Designing an antibody against the Spt6 S1 domain

How does an antibody grip a surface crowded with carboxylates? Acidic side chains give up their water reluctantly, so a binder must offer charges or hydrogen bonds in return, while also fitting the nonpolar groups nearby. This is the problem posed by our site on the S1 motif domain of transcription elongation factor Spt6 from Emericella nidulans.

Target: GMVVPISIKSIRDDHIEGKLDCGVDALVGESEMTDRYDIPVRAIYSLHQTVPAKVMFLNRKTFTCNVSLR

Starting antibody Fv: VH: EVQLQQSGPELVKPGASVKMSCKASGYSLLFYFLHWVKQKPGQGLEWIGYIVIYDGRTKYNEKFKGKATLTSDKSSSTAYMELSSLTSEDSAVYYCARPLSSSYWGQGTLVTVSA VL: DIVMTQSPATLSVTPGDRVSLSCRASQSVNINLHWYRQKSHESPRLLIKYANERLSGIPSRFSGSGSGSDFTLSINSVEPEDVGVYYCQNDYYRPITFGSGTKLEIK

Structure prediction before any mutation:
Amino acid sequence: GMVVPISIKSIRDDHIEGKLDCGVDALVGESEMTDRYDIPVRAIYSLHQTVPAKVMFLNRKTFTCNVSLR
Amino acid sequence: EVQLQQSGPELVKPGASVKMSCKASGYSLLFYFLHWVKQKPGQGLEWIGYIVIYDGRTKYNEKFKGKATLTSDKSSSTAYMELSSLTSEDSAVYYCARPLSSSYWGQGTLVTVSA
Amino acid sequence: DIVMTQSPATLSVTPGDRVSLSCRASQSVNINLHWYRQKSHESPRLLIKYANERLSGIPSRFSGSGSGSDFTLSINSVEPEDVGVYYCQNDYYRPITFGSGTKLEIK
């Protein structure tokens, strides 16, 4: 549930990939990218941008963190 | 690869309800819009709505409000659709799908409404 | 609701023919137009997203074009495996809507 900064590394049609300060990979699922469904995601976010992200789930097997940008 | 596994065919009487399931095999699917689509025999595709499995957020096509109810259980990674007050117009194959960002559709659930 | 109009309804062809399938939206959907093929007794399969982006594994004989309200799916040289119903899909507005389909069959 906590909010941490992530650096955006890729923007795809259905997800965003990023990195937490600690080096853990961040994955933003399709439903978690924005509340603005009328605007292209690439109009809201840019590569290398740092944004606040809410931690939703940590996958210890893959060392990835599902986060929300909503 | 991510897979969507749907429950088996249903033969039901008019006026009854039916509830079908769509199990997502990957944890990441909890955070995607999981769509439901209706296809009557020999006909085209109608969008029913979507659900986000993680938190149960939904969006409905107005045509299906009152007919379809979407729910989810994040612990089992499963989405459900319940159809109420069944009539012959509800006889169709129902798909769950993530249609845009991947090519993955469930195999479909056939519902047959027969007196 | 956005109405997606596909033509022709049925297209009967000989293998090797070049075909074009039309999809028109009742108002602009920008490039948020996707193409599916559904073979008999199968789930639909996404072929082209965002008007012209072919998915991985889709043969190069398939191509998409158009923007706004007029879109075309082209098959350069039809093969027997291409038989099925082709649907276009609006994803710009909600509700998501599909065209009525074009059935492609071999003579």

All structures and outcomes here are computed, not measured, and each change in binding reflects how a structure prediction model rates the variant's interface. H: and L: mark the antibody's heavy and light chains, numbered sequentially, and unprefixed residues belong to the target. Each variant is built on and compared with the reference, the best design so far.

1. What does H:F31I do in CDR-H1, where H:Phe31 lies against Glu32, Met56 and Asn66 and hydrogen-bonds through its backbone to Glu30 and Ser31? The variant ranks worse and is dropped. Isoleucine keeps those contacts and adds Gly29 and Phe57, so a flat ring probably fits this patch better than a branched chain.

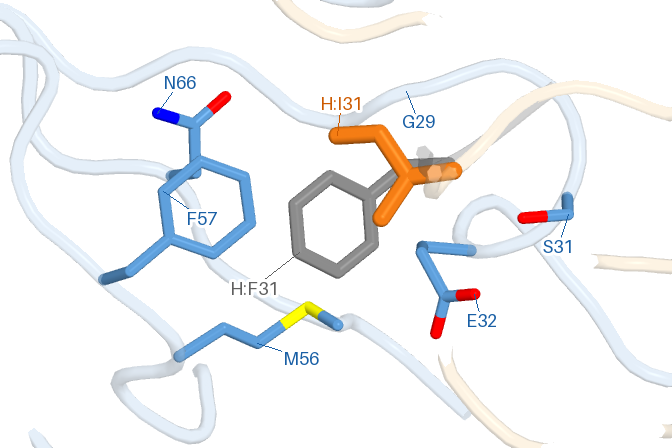
H:F31I near target Glu32, Met56 and Asn66, with the old side chain gray, the new one orange and target residues blue. Here and below, any dashes link polar atoms that lie close in one sampled model; a bond that most other predictions lack is treated as absent in the text.

2. Suppose we combine H:Y27W and H:S101G, where H:Tyr27 grazes Asn59 and H:Ser101 hydrogen-bonds to Asp14? The ranking hardly moves, and the reference stays. Tryptophan rests on Phe57, while glycine gives up the hydrogen bond. The effects may cancel, or both may be small.

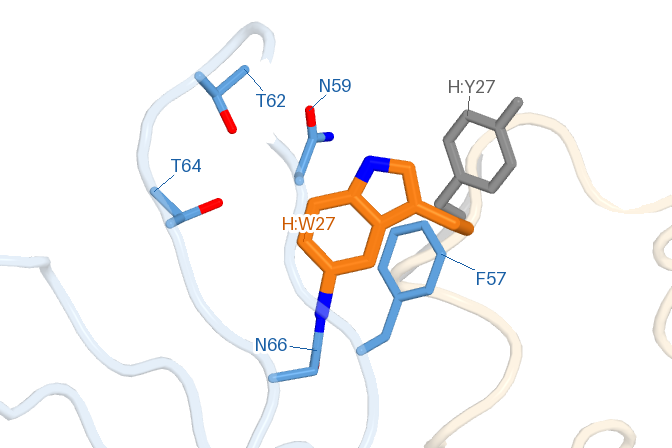
H:Y27W with target Phe57 and Asn59.

3. H:Ser28 only brushes Leu27, so what comes of H:S28P? It is predicted to be tolerated, without displacing the reference. Proline makes no lasting contact, H:Phe31 gains Phe57, and H:Tyr32 loses its hydrogen bond to the Asp14 backbone. That bond appears dispensable.

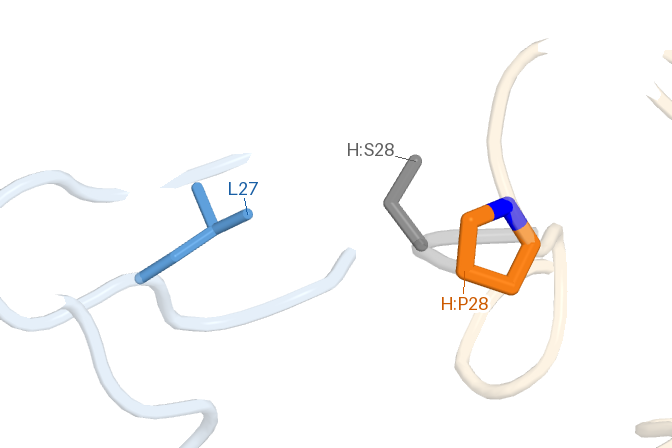
H:S28P with target Leu27.

4. How about H:F33Y with H:I53P? H:Phe33 contacts Glu30, Ser31 and Tyr37, with a backbone hydrogen bond to Glu30, whereas H:Ile53 has no stable contact. The predicted effect is positive, and this becomes the reference. Tyrosine keeps all but Tyr37, and proline stays off the target. Elsewhere, H:Phe31 gains Gly29, L:Tyr50 meets Pro40 and L:Asn32 hydrogen-bonds to the Tyr37 backbone, while H:Tyr32 loses its Asp14 bond. The antibody may settle more snugly, but neither replacement can be credited alone.

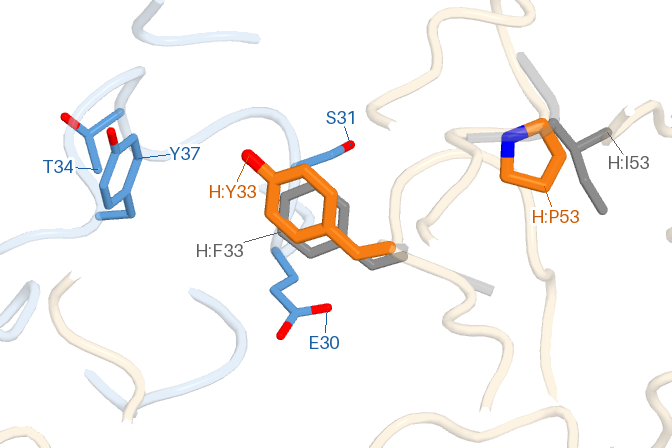
H:F33Y and H:I53P with target Glu30, Ser31 and Tyr37.

5. What happens with H:S101G alone, given that this CDR-H3 serine touches and hydrogen-bonds to Asp14? The variant ranks about level and is set aside. Glycine scarcely reaches Asp14, so the hydroxyl seems to add little, perhaps because H:Arg98 already pairs with that carboxylate.

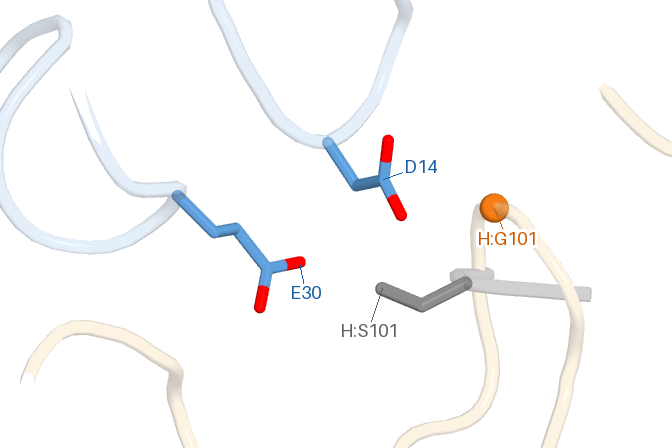
H:S101G with target Asp14 and Glu30.

6. What follows from H:F31Q with H:R57E? H:Phe31 covers the Met56 patch, while H:Arg57 forms a salt bridge with Glu32, hydrogen-bonds to the Ser31 backbone and lies against Arg70. The pair is predicted to be severely damaging and is discarded. No reliable binding pose emerges. Losing the ring and facing Glu32 with another acid are both plausible causes.

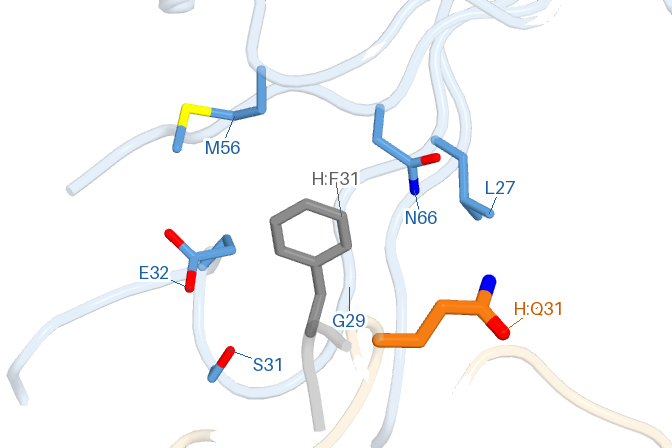
H:F31Q laid onto the reference pose, with target Ser31, Glu32, Met56 and Asn66.

7. In CDR-L3, L:Tyr93 makes only glancing contact with Tyr37, so what does L:Y93G bring? The variant is superior by the score and becomes the reference. Glycine is just as marginal against Tyr37, so contacts do not explain the gain. Less bulk or a freer backbone might help the loop settle.

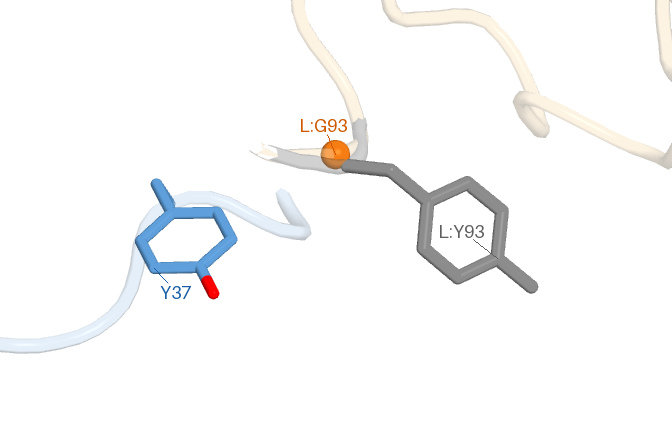
L:Y93G with target Tyr37.

8. Consider H:Y32E with L:N32G: what happens when H:Tyr32 rests on Gly29 and Glu30, and L:Asn32 hydrogen-bonds to the Tyr37 backbone? The variant ranks far worse, and we keep the reference. The model cannot place the antibody with confidence. A new carboxylate near Glu30 could be repelled, though the glycine may share the blame.

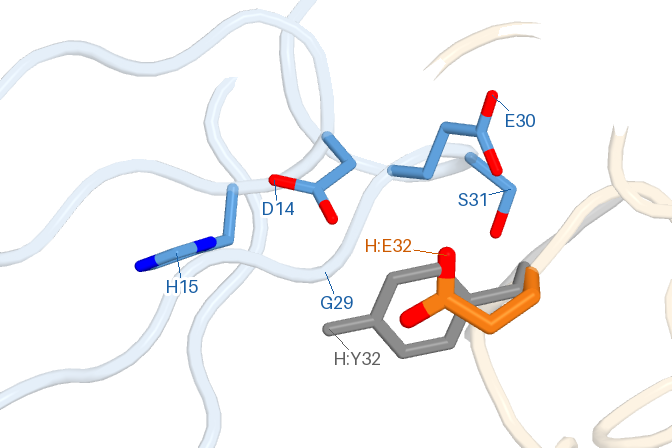
H:Y32E with target Asp14, Gly29 and Glu30.

9. Where do L:N32Y and L:K49V lead, when L:Asn32 bonds to the Tyr37 backbone and the framework residue L:Lys49 forms a salt bridge with Asp13? The predicted effect is strongly negative, and neither is kept. Valine leaves Asp13 unpaired, while tyrosine reaches Pro40 and both L:Ile31 and L:Tyr50 lose it. The missing charge, the bulky ring or both could be responsible.

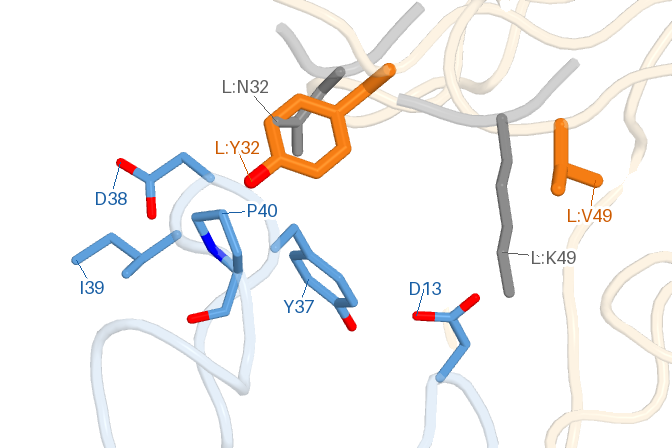
L:N32Y and L:K49V with target Asp13, Tyr37 and Pro40.

10. L:Asn30 in CDR-L1 just skims Asp38 and Ile39, so how does L:N30A fare? It is markedly inferior by the score and is dropped. Alanine has no persistent contact, but losing so light a touch hardly explains the result. The asparagine may support the loop's shape.

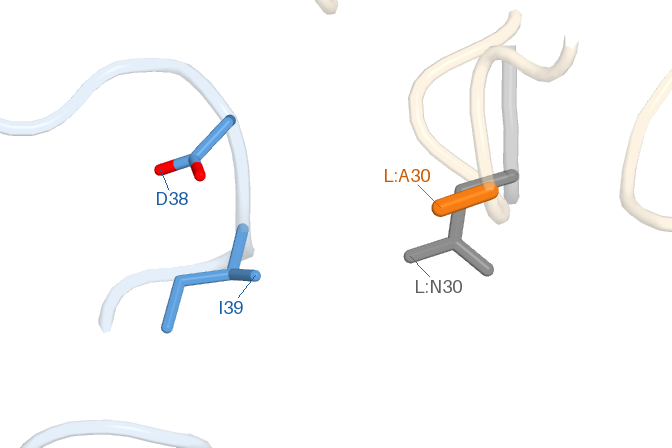
L:N30A with target Asp38 and Ile39.

11. What of L:N32V alone, at the residue that hydrogen-bonds to the Tyr37 backbone? The predicted effect is neutral, so the reference stands. Valine leans on Asp38 instead, suggesting that modest packing can substitute for the bond.

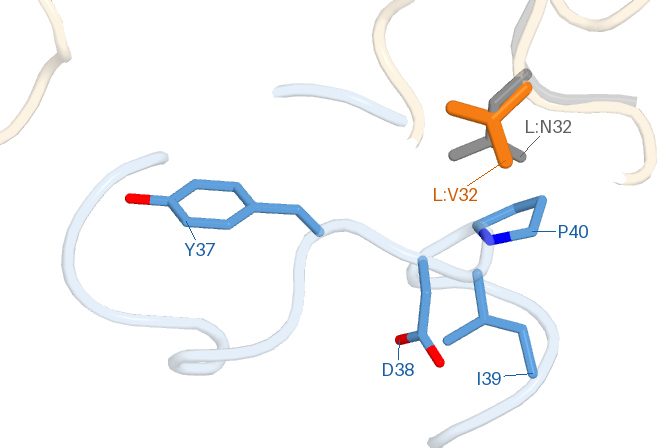
L:N32V with target Tyr37 and Asp38.

12. L:Tyr92 sits against Asp38, so what does L:Y92K change? The variant ranks much the same and is not adopted. Lysine also touches Asp38 but forms no salt bridge, which may be why its charge earns nothing.

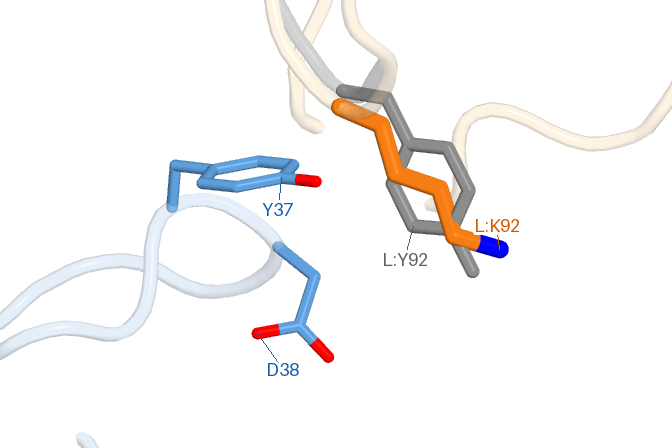
L:Y92K with target Tyr37 and Asp38.

13. What does H:F31H do, where phenylalanine contacts Gly29, Glu32, Met56 and Asn66? It is predicted to be highly damaging, and phenylalanine stays. No dependable pose is found. Histidine is aromatic but smaller and more polar. Taken with the isoleucine and glutamine variants, this suggests a need for both ring shape and nonpolar surface.

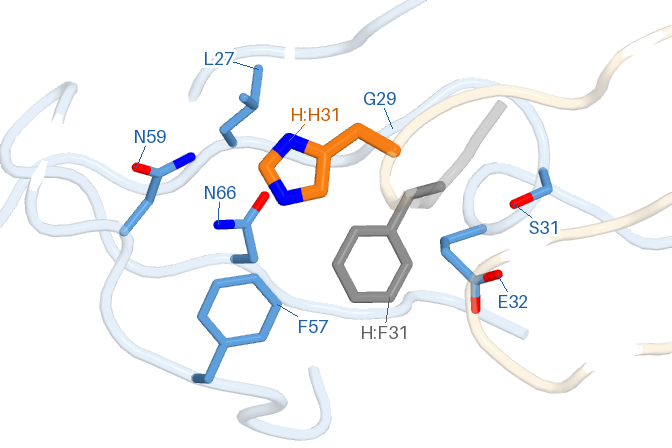
H:F31H laid onto the reference pose, with target Gly29, Glu32 and Asn66.

14. And H:R57N with H:R98K, where the arginines form salt bridges with Glu32 and Asp14, respectively? The variant ranks much worse and is discarded. The antibody docks differently, with asparagine grazing Asp13 and lysine grazing Tyr37. The original bridges probably help fix its orientation, though we cannot separate their roles.

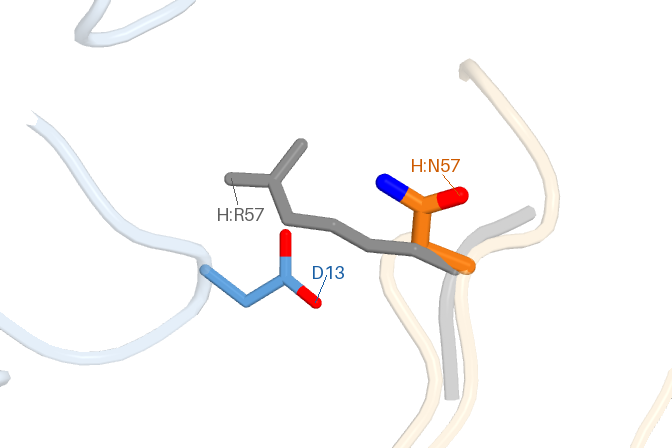
H:R57N with target Asp13, the earlier binder laid onto the new pose.

15. What results from H:P53I with L:N32L, when H:Pro53 stays off the target and L:Asn32 bonds to the Tyr37 backbone? The pair is predicted to be tolerated, with no gain, so the reference holds. The restored isoleucine remains out of contact, leucine meets Asp38 and Ile39, and H:Phe31 loses Gly29. Proline seems inessential, unless leucine offsets its loss.

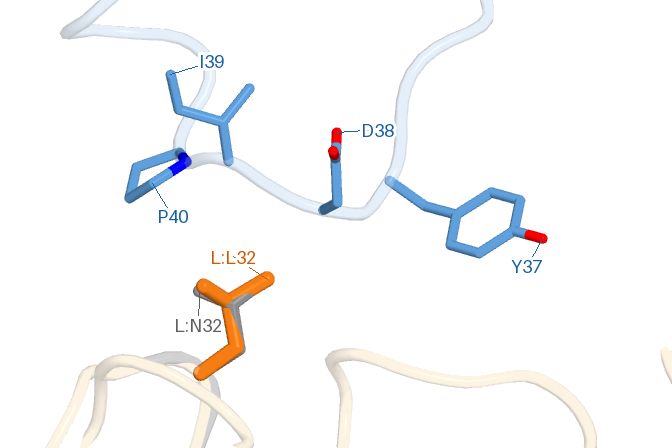
L:N32L with target Tyr37, Asp38 and Ile39.

16. How does H:Y54K play out in CDR-H2, where H:Tyr54 lies on Met56? The predicted effect is negative, and tyrosine is retained. Lysine hardly reaches Met56, and a flexible, charged chain is probably a poor cover for methionine.

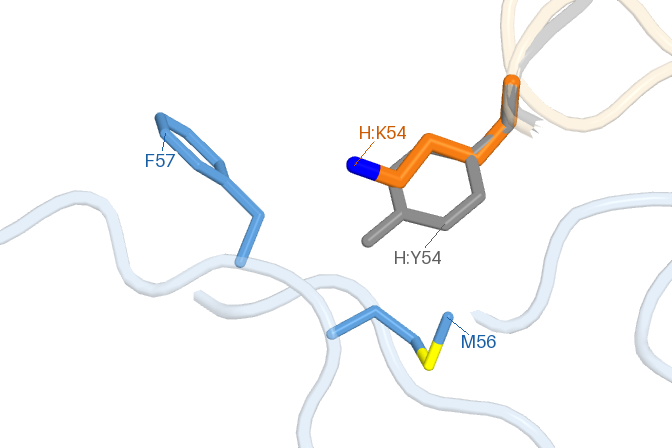
H:Y54K with target Met56 and Phe57.

The best design carries H:F33Y, H:I53P and L:Y93G. It ranks far better than the start, and its predicted interface is confident.

Final design: VH: EVQLQQSGPELVKPGASVKMSCKASGYSLLFYYLHWVKQKPGQGLEWIGYIVPYDGRTKYNEKFKGKATLTSDKSSSTAYMELSSLTSEDSAVYYCARPLSSSYWGQGTLVTVSA VL: DIVMTQSPATLSVTPGDRVSLSCRASQSVNINLHWYRQKSHESPRLLIKYANERLSGIPSRFSGSGSGSDFTLSINSVEPEDVGVYYCQNDYGRPITFGSGTKLEIK

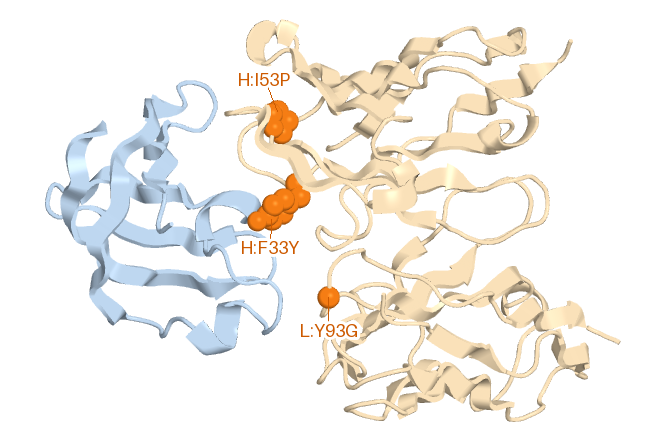
The final complex, with the target pale blue, the binder pale orange and side chains differing from the start as orange spheres.

What, then, does this target want? The predictions favor a nonpolar ring at H:31 and an aromatic at H:54 over the Met56 patch, with the CDR-H1 backbone bonded to Glu30 and Ser31 and tyrosines at H:32 and H:33 alongside. They favor keeping H:Arg57, H:Arg98 and L:Lys49 opposite Glu32, Asp14 and Asp13, although each is tested only within a pair of replacements. Asparagine at L:30 and glycine at L:93 are preferred for reasons the contacts leave open, while H:101, L:92 and L:32 allow some latitude, the last accepting valine or leucine. They argue against polar replacements over Met56 and, less directly, against new acids near Glu30 or Glu32 and the loss of existing salt bridges.